Antibody Fv design against Thermomonas succinate dehydrogenase assembly factor 2

The target was succinate dehydrogenase assembly factor 2 from Thermomonas sp.: MNEEQIELNKLRWRCRRGMLELDVLLARWLERRWRQSPMPQRAVFLRLLDCEDDRLWRWLSGLDRPDDPEFVALVDEIRNLPVRA

The starting Fv, numbered sequentially along each chain, was: VH: DVQLQESGPSLVKPSQTLSLTCSVTGDEISSQDWSWIRKFPGNRLEYMGYVSIIGNTNYNPSLKSRISITRDTSKNQYYLDLNSVTTEDTATYYCANDMGDYWGQGTLVTVSA VL: DIVLTQSPATLSVTPGNSVSLSCRASQSIENLLHWYQQKSHESPRLLIKYASTLVSGIPSRFSGSGSGTDFTLSINSVETEDFGMYFCQQVKTLHKTFGGGTKLEIK

This is the structural model for those sequences.
């Protein structure tokens, strides 16, 4: 298993928060966007994963907005991933 | 390609409920947030609200007592219901994804006795 | 509510000249502002996300700048197809308010 695959597996574990809808949203962005994301965006995602689960749930379900504008942009992307054409 | 199309009546009487449908093709409605926006005579846009990918809603506070946005994932449609309309609700109504990348063509709804 | 004030209300320009459109927020919204174009008889078209990010497929003559409360949409060398309405939208809050618009018209 190469280093990128090992890193992705660790990230998959971090996306599992024990809340079905939250886990799905985080995993979906990881699987579809991580590999093509530049390092600054990856860093934002890593910081997002450090946030408390109840805050992540409120943001990703549309009940609240983060204060951090980088989180706002990432949360918007996660919540609005298009169907692949 | 993602395409949105509004449908519904073009004329509604005051005090009635305005009901519109947005039909979505090229994307599953459960994959994005979907919003309604209206444009008044005089070119003013008003954000009305959205339904999220998990079915949660958020509404414009000025409309909160009168508005309902719902969806039907099996028909790939989402809906606007605006209760107790007045002539001030006359506008062109647009459905759009909440990111703003995709918009319907708009439908003019006139509220008149 | 966050109020967005756009100025001027109408801007007349000869094709080939450059213009700047202003949007001012009633409170800081960081970079959380989108710009839209709406031509006659068309739906709004997203031009700029998050103050300065050009949307894929939008001509590079469009650019956005600003942060906090003051934002600018710039159109370098206006083309005849650019005439119409321009709106800003704040996306800091869930209630994503629009500005009043600027009409760009031929001089």
């Amino acid at each position: 298993m190469n280093e990128e695959q090992i890193e992705l597996n660790k990230l998959r574990w971090r996306c599992r928060r024990g809340m079905l809808e939250l886990d799905v949203l985080l995993a979906r962005w990881l699987e579809r966007r991580w590999r093509q994301s530049p390092m600054p965006q990856r860093a934002v995602f890593l910081r997002l994963l450090d946030c408390e689960d109840d805050r992540l749930w409120r943001w990703l379900s549309g009940l609240d907005r983060p204060d951090d504008p980088e989180f706002v942009a990432l949360v918007d992307e996660i919540r609005n991933l298009p169907v692949r054409a | 390609d993602v395409q949105l199309q509004e449908s519904g009546p073009s004329l509604v009487k005051p005090s009635q409920t305005l009901s519109l449908t947005c039909s979505v093709t090229g994307d599953e409605i459960s994959s994005q947030d979907w919003s309604w926006i209206r444009k008044f005579p005089g070119n003013r846009l008003e954000y009305m609200g959205y339904v999220s990918i998990i079915g949660n809603t958020n509404y414009n506070p000025s409309l909160k007592s009168r508005i309902s946005i719902t969806r039907d994932t099996s028909k790939n449609q989402y809906y606007l219901d605006l209760n107790s309309v007045t002539t001030e609700d006359t506008a062109t109504y647009y459905c759009a994804n909440d990111m703003g990348d995709y918009w319907g063509q708009g439908t003019l709804v006139t509220v008149s006795a | 509510d966050i109020v967005l004030t756009q100025s001027p209300a109408t801007l007349s320009v000869t094709p080939g000249n450059s213009v700047s459109l202003s949007c001012r927020a009633s409170q800081s919204i960081e970079n959380l502002l989108h710009w839209y174009q709406q031509k006659s008889h068309e739906s709004p078209r997203l031009l700029i996300k998050y103050a300065s990010t050009l949307v894929s497929g939008i001509p590079s003559r469009f650019s956005g700048s600003g942060s906090g409360t003051d934002f600018t949409l710039s159109i370098n060398s206006v083309e005849t197809e650019d005439f119409g309405m321009y709106f800003c939208q704040q996306v800091k809050t869930l209630h994503k308010t629009f500005g009043g618009g600027t009409k760009l018209e031929i001089k």

All structures and effects on binding described here were computed predictions, not measurements.

Engineered into the starting design, phenylalanine in place of heavy-chain Ile54 tightened predicted binding. In CDR-H2, isoleucine had rested against target Glu21, Trp57 and Ser61. Phenylalanine kept those contacts and also reached Leu25, which suggested fuller coverage of a largely nonpolar patch. This variant became the incumbent.

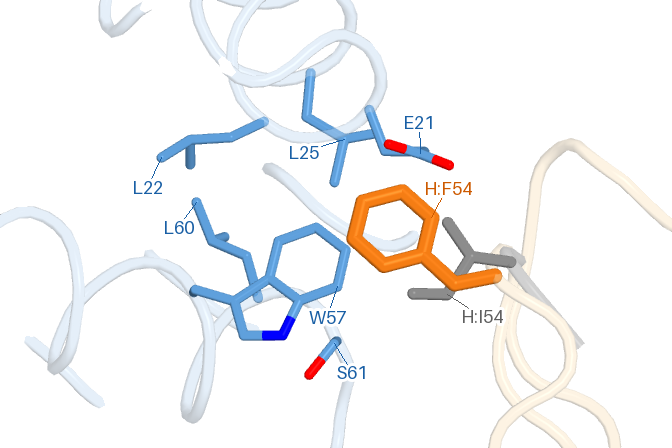
Phenylalanine in place of heavy-chain Ile54 near target Glu21, Leu25, Trp57 and Ser61, with the old side chain gray, the new one orange and the target's residues blue. In every panel, a dashed line is a polar contact in that particular model; some don't hold up in repeat predictions, and the text doesn't count them.

Glutamate in place of heavy-chain Asp33 was a heavy loser for predicted binding. The CDR-H1 aspartate had formed a salt bridge with target Arg79 and a backbone hydrogen bond to Asn80, whereas the variant could not be placed reliably on the target. Since the charge was conserved, the extra methylene probably spoiled a closely spaced polar fit.

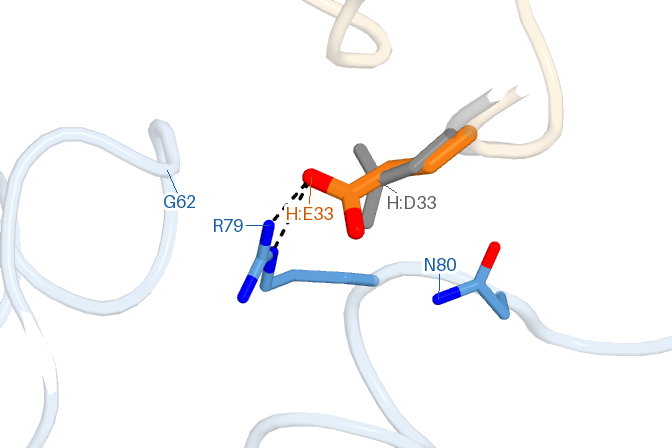
Glutamate in place of heavy-chain Asp33, with target Gly62, Arg79 and Asn80.

Binding-wise, the variant with tyrosine in place of heavy-chain Phe54 was predicted to be severely impaired. Phenylalanine had lain against target Glu21, Leu25, Trp57 and Ser61, but tyrosine gave no trustworthy complex. The added hydroxyl may have lacked room, or a partner to compensate for its burial.

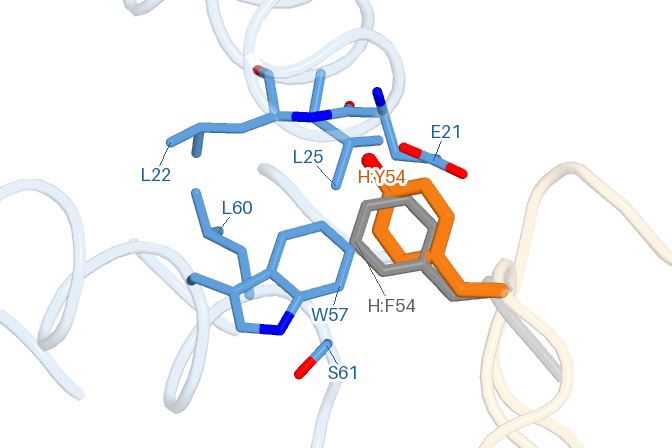
Tyrosine in place of heavy-chain Phe54, overlaid on the earlier pose, with target Glu21, Leu25, Trp57 and Ser61.

With aspartate in place of heavy-chain Asn56, predicted affinity sank far below the incumbent's. This CDR-H2 asparagine had hydrogen-bonded to the backbone of target Ser61 and touched Leu63, while the variant's binding mode was uncertain. A negative charge was plausibly a poor match for backbone oxygen and a leucine side chain.

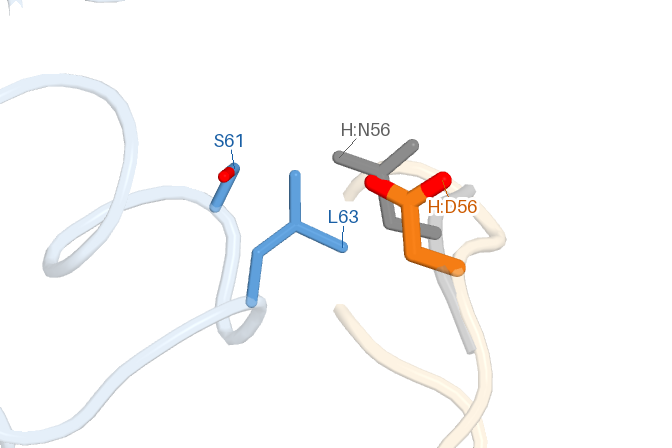
Aspartate in place of heavy-chain Asn56, with target Ser61 and Leu63.

For methionine in place of heavy-chain Gln32, the prediction was much stronger binding than the incumbent's. Glutamine in CDR-H1 had leaned on target Asn80, and methionine extended that contact to Pro82. A flexible, nonpolar side chain likely suited the proline ring better than an amide did. The replacement joined Phe54 in the new incumbent.

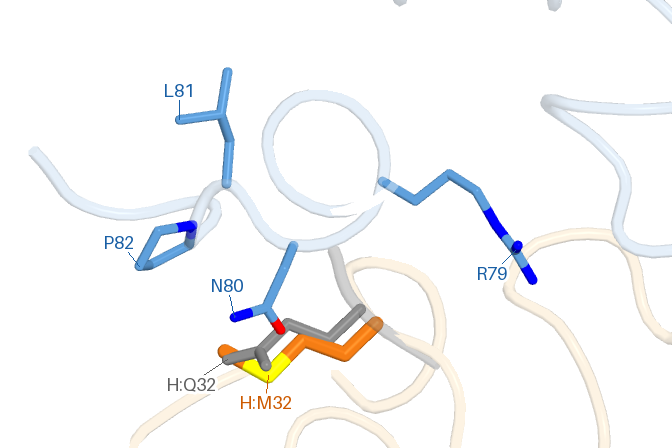
Methionine in place of heavy-chain Gln32, with target Arg79, Asn80, Leu81 and Pro82.

Introduced into the incumbent, tyrosine in place of light-chain Lys96 sharply loosened predicted binding. The CDR-L3 lysine had sat close to target Arg65, an apparently unfavorable pairing of positive charges, yet the tyrosine variant had no dependable pose. The ring may have been too bulky, but the contacts did not establish a cause.

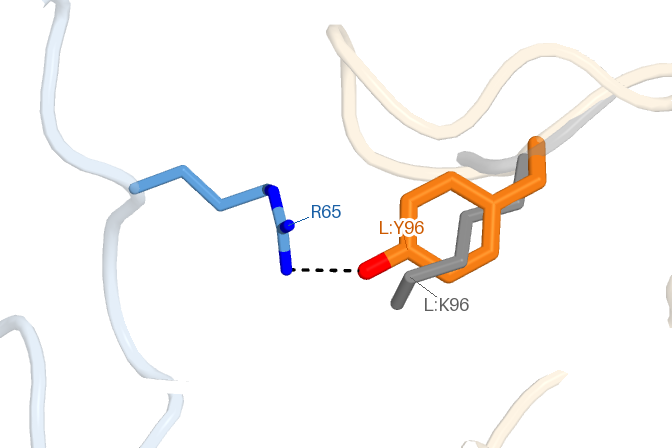
Tyrosine in place of light-chain Lys96, with target Arg65.

The next round, valine in place of heavy-chain Asn56, was about neutral for predicted binding. Valine gave up the hydrogen bond to the target's Ser61 backbone and instead packed against Ser61 and Leu63. That bond thus seemed replaceable, which pointed to charge as the trouble with aspartate. The incumbent kept Asn56.

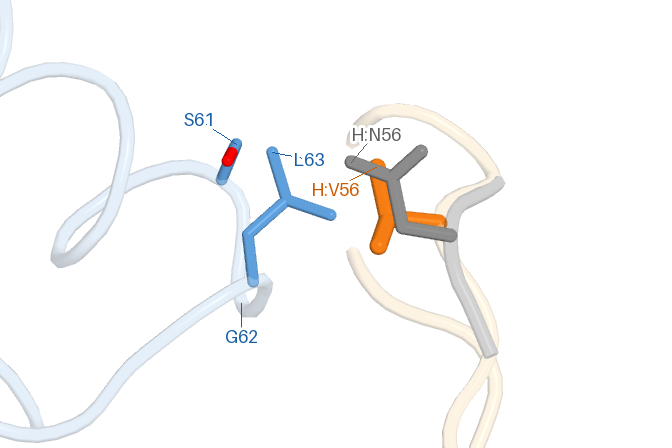
Valine in place of heavy-chain Asn56, with target Ser61, Gly62 and Leu63.

Modelled binding was essentially unchanged with tryptophan in place of heavy-chain Ile53. In CDR-H2, isoleucine had only grazed target Leu25, Leu60 and Arg79. Tryptophan packed against Leu25, Trp57 and Ser61 and hydrogen-bonded to the Leu60 backbone, and heavy-chain Asn56 gained a hydrogen bond to Ser61. However, heavy-chain Asp27 lost its bond to the target's Val83 backbone, and heavy-chain Met32 came off Asn80 and Pro82. Gains in one loop apparently canceled losses in the other, and Ile53 stayed.

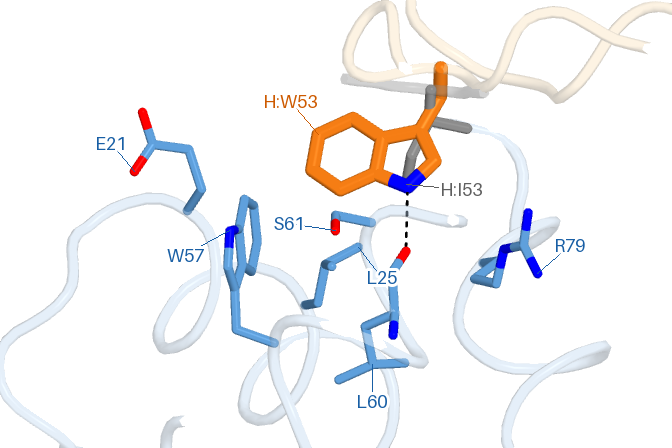
Tryptophan in place of heavy-chain Ile53, with target Leu25, Trp57, Leu60, Ser61 and Arg79.

With serine in place of heavy-chain Gly26, expected affinity stayed roughly level with the incumbent's. The glycine backbone in CDR-H1 had hydrogen-bonded to target Arg84, whereas serine made no lasting contact. That bond, near the end of the target chain, probably contributed little. The replacement was not kept.

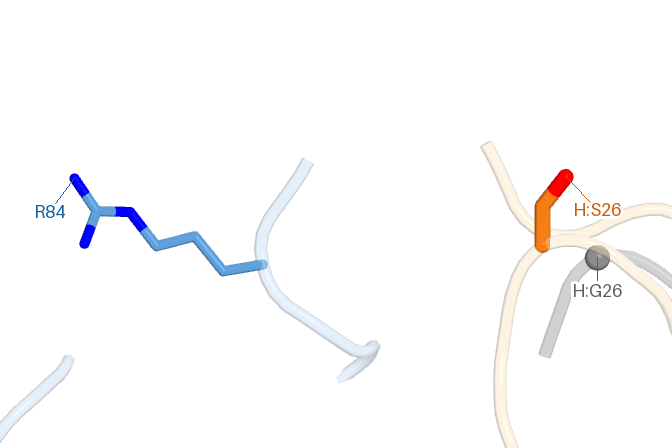
Serine in place of heavy-chain Gly26, with target Arg84.

For glycine in place of heavy-chain Ser31, the computed result was little change in binding. Both residues merely brushed target Arg28, Arg79, Asn80, Leu81 and Val83 from CDR-H1. Nearby, heavy-chain Asp27 gained packing and a backbone-directed hydrogen bond at target Arg84, and heavy-chain Glu28 met Val83. These peripheral additions brought no clear benefit, so Ser31 remained.

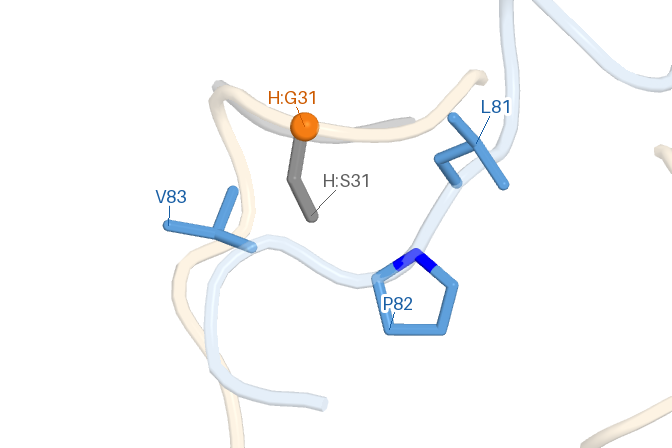
Glycine in place of heavy-chain Ser31, with target Leu81, Pro82 and Val83.

Built into the incumbent, tyrosine in place of heavy-chain Met99 preserved predicted binding. Like the CDR-H3 methionine, it rested on target Asp76 and Asn80, and it added a hydrogen bond to Arg79. The new bond may only have repaid the cost of stripping water from its partners. Met99 was retained.

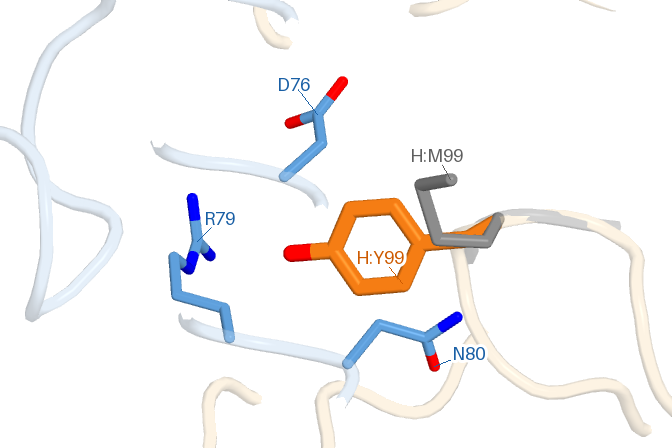
Tyrosine in place of heavy-chain Met99, with target Asp76, Arg79 and Asn80.

Tyrosine in place of light-chain Lys92 counted as a major loss for predicted binding. Old and new side chains in CDR-L3 both made only glancing contact with target Arg65, so the contacts did not explain the drop.

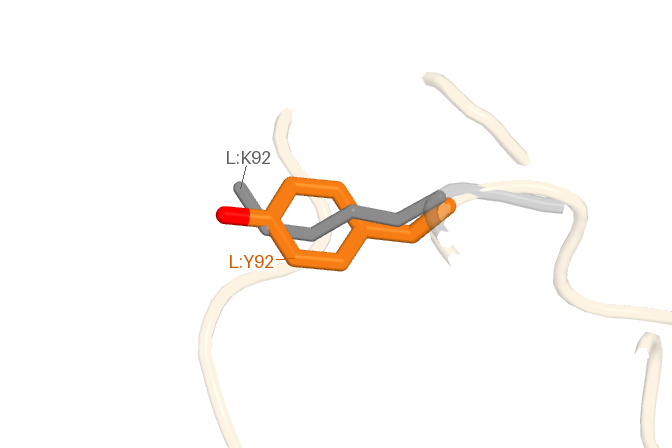
Tyrosine in place of light-chain Lys92, with no target residue near enough to be drawn.

In terms of modelled binding, the variant with arginine in place of heavy-chain Asp27 was badly impaired. The CDR-H1 aspartate had packed against target Val83 and hydrogen-bonded to its backbone. Arginine bonded to the Leu81 backbone instead and lay on Pro82, while heavy-chain Met32 lost its contact with that proline. The long side chain seemed to displace methionine, and its charge may also have been unwelcome near target Arg84.

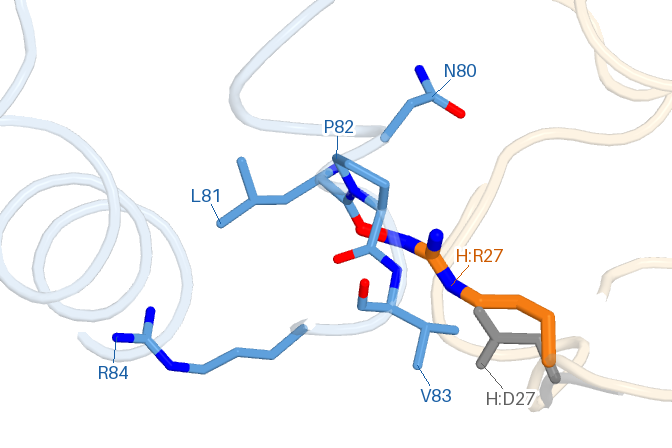
Arginine in place of heavy-chain Asp27, with target Leu81, Pro82, Val83 and Arg84.

With valine in place of heavy-chain Asp101, computed affinity remained about where the incumbent's stood. The CDR-H3 aspartate had hydrogen-bonded to target Asn80, and valine made no consistent contact. The bond appeared dispensable, perhaps because other heavy-chain residues also engaged Asn80. The incumbent kept Asp101.

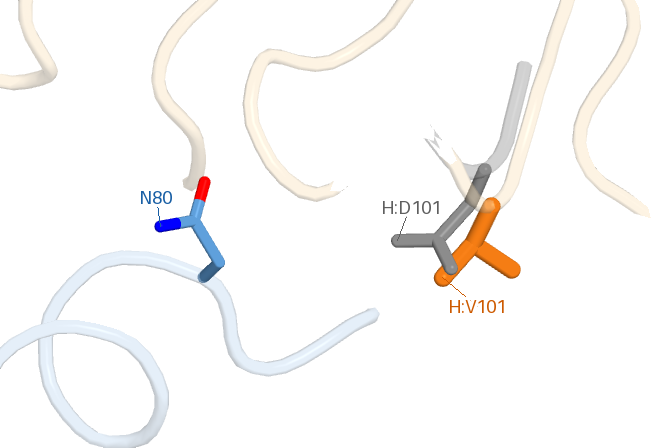
Valine in place of heavy-chain Asp101, with target Asn80.

For isoleucine in place of light-chain Leu32, the prediction was weaker binding. Both isomers packed from CDR-L1 against target Pro69 and Val72. Light-chain Leu94 gained contact with target Leu63, and light-chain Lys96 was no longer close to Arg65, changes that looked helpful and left the decline unexplained. Branching nearer the backbone may have fitted less well, and Leu32 stayed.

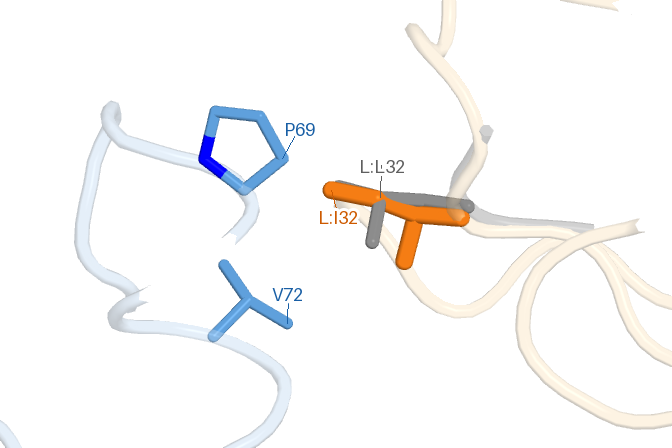
Isoleucine in place of light-chain Leu32, with target Pro69 and Val72.

Engineered into the incumbent, leucine in place of heavy-chain Phe54 tightened predicted binding. Leucine covered the same target residues, Glu21, Leu25, Trp57 and Ser61, and heavy-chain Asp33 gained packing against Arg79. The site evidently did not need a ring. Leucine may have combined the reach to Leu25 that isoleucine lacked with an easier fit than either aromatic residue. This variant, which also carried Met32, became the incumbent.

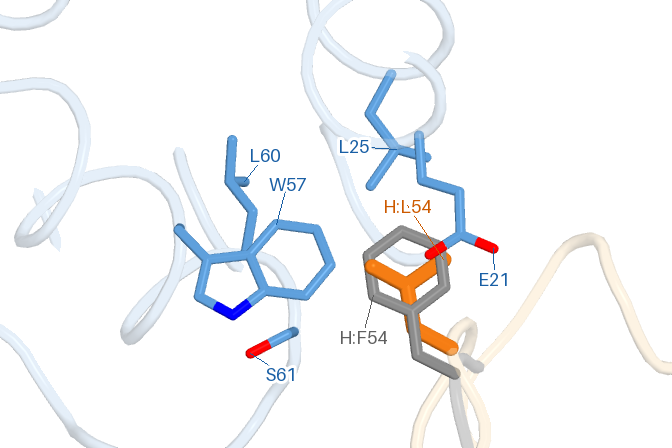
Leucine in place of heavy-chain Phe54, with target Glu21, Leu25, Trp57 and Ser61.

Asparagine in place of heavy-chain Met32 was a large setback for predicted binding. It still touched target Asn80 but no longer reached Pro82, and heavy-chain Leu54 lost contact with target Leu25. Both amides tried at this position missed the proline, supporting the inference that nonpolar reach mattered. Met32 was retained.

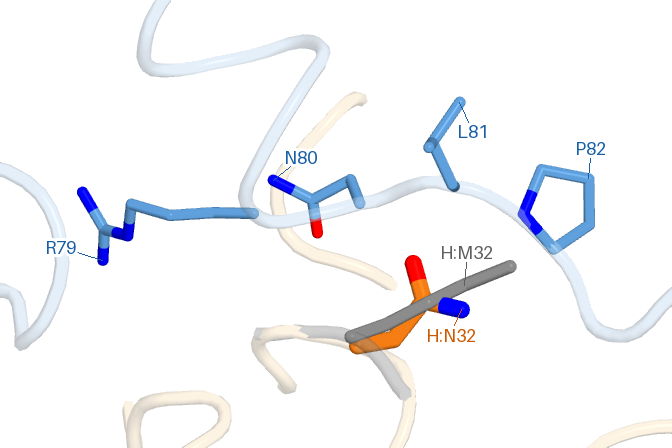
Asparagine in place of heavy-chain Met32, with target Arg79, Asn80, Leu81 and Pro82.

The best design overall carried methionine in place of heavy-chain Gln32 and leucine in place of heavy-chain Ile54. Its interface was modelled with confidence, and it was predicted to bind far better than the starting Fv.

Its sequence was: VH: DVQLQESGPSLVKPSQTLSLTCSVTGDEISSMDWSWIRKFPGNRLEYMGYVSILGNTNYNPSLKSRISITRDTSKNQYYLDLNSVTTEDTATYYCANDMGDYWGQGTLVTVSA VL: DIVLTQSPATLSVTPGNSVSLSCRASQSIENLLHWYQQKSHESPRLLIKYASTLVSGIPSRFSGSGSGTDFTLSINSVETEDFGMYFCQQVKTLHKTFGGGTKLEIK

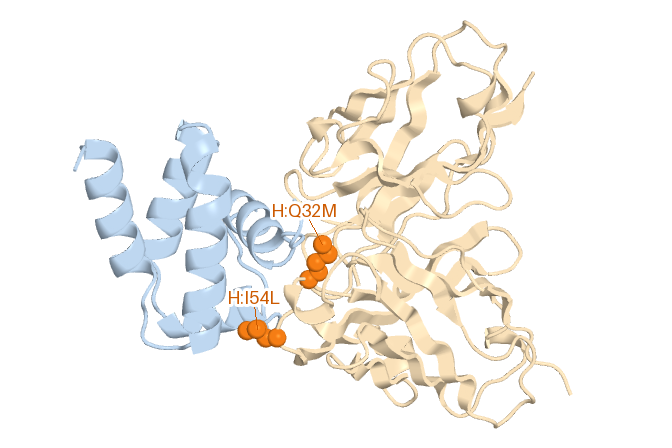
The whole final complex, with the target pale blue, the binder pale orange and the side chains that differ from the start as orange spheres.

On the heavy chain, the predictions favored nonpolar side chains at two sites: methionine at position 32, spanning target Asn80 and Pro82, and leucine, ahead of phenylalanine, at position 54, against target Glu21, Leu25, Trp57 and Ser61. They also favored short acidic side chains at position 33, facing target Arg79 and Asn80, and position 27, beside Val83. Position 56 accepted either asparagine or valine against target Ser61 and Leu63. Heavy-chain Tyr50 and Ser52, which bonded to the target backbone at Gly62 and Ser61, went untested.

On the light chain, the predictions favored leucine at position 32 against target Pro69 and Val72, and lysine over tyrosine at positions 92 and 96, despite the nearby target Arg65. Light-chain Tyr50, bonded to target Asp76, and Val91 and Leu94, at Arg65, also supported the interface but were not varied.

The predictions argued against a longer acid at heavy-chain 33, tyrosine at 54, negative charge at 56, an amide at 32 and arginine at 27. The replacements at heavy-chain 26, 31, 53, 99 and 101 made little difference even when they added or removed hydrogen bonds. The modelled gains came from better-fitting nonpolar side chains that left the polar contacts at target Arg79 and Asn80 in place.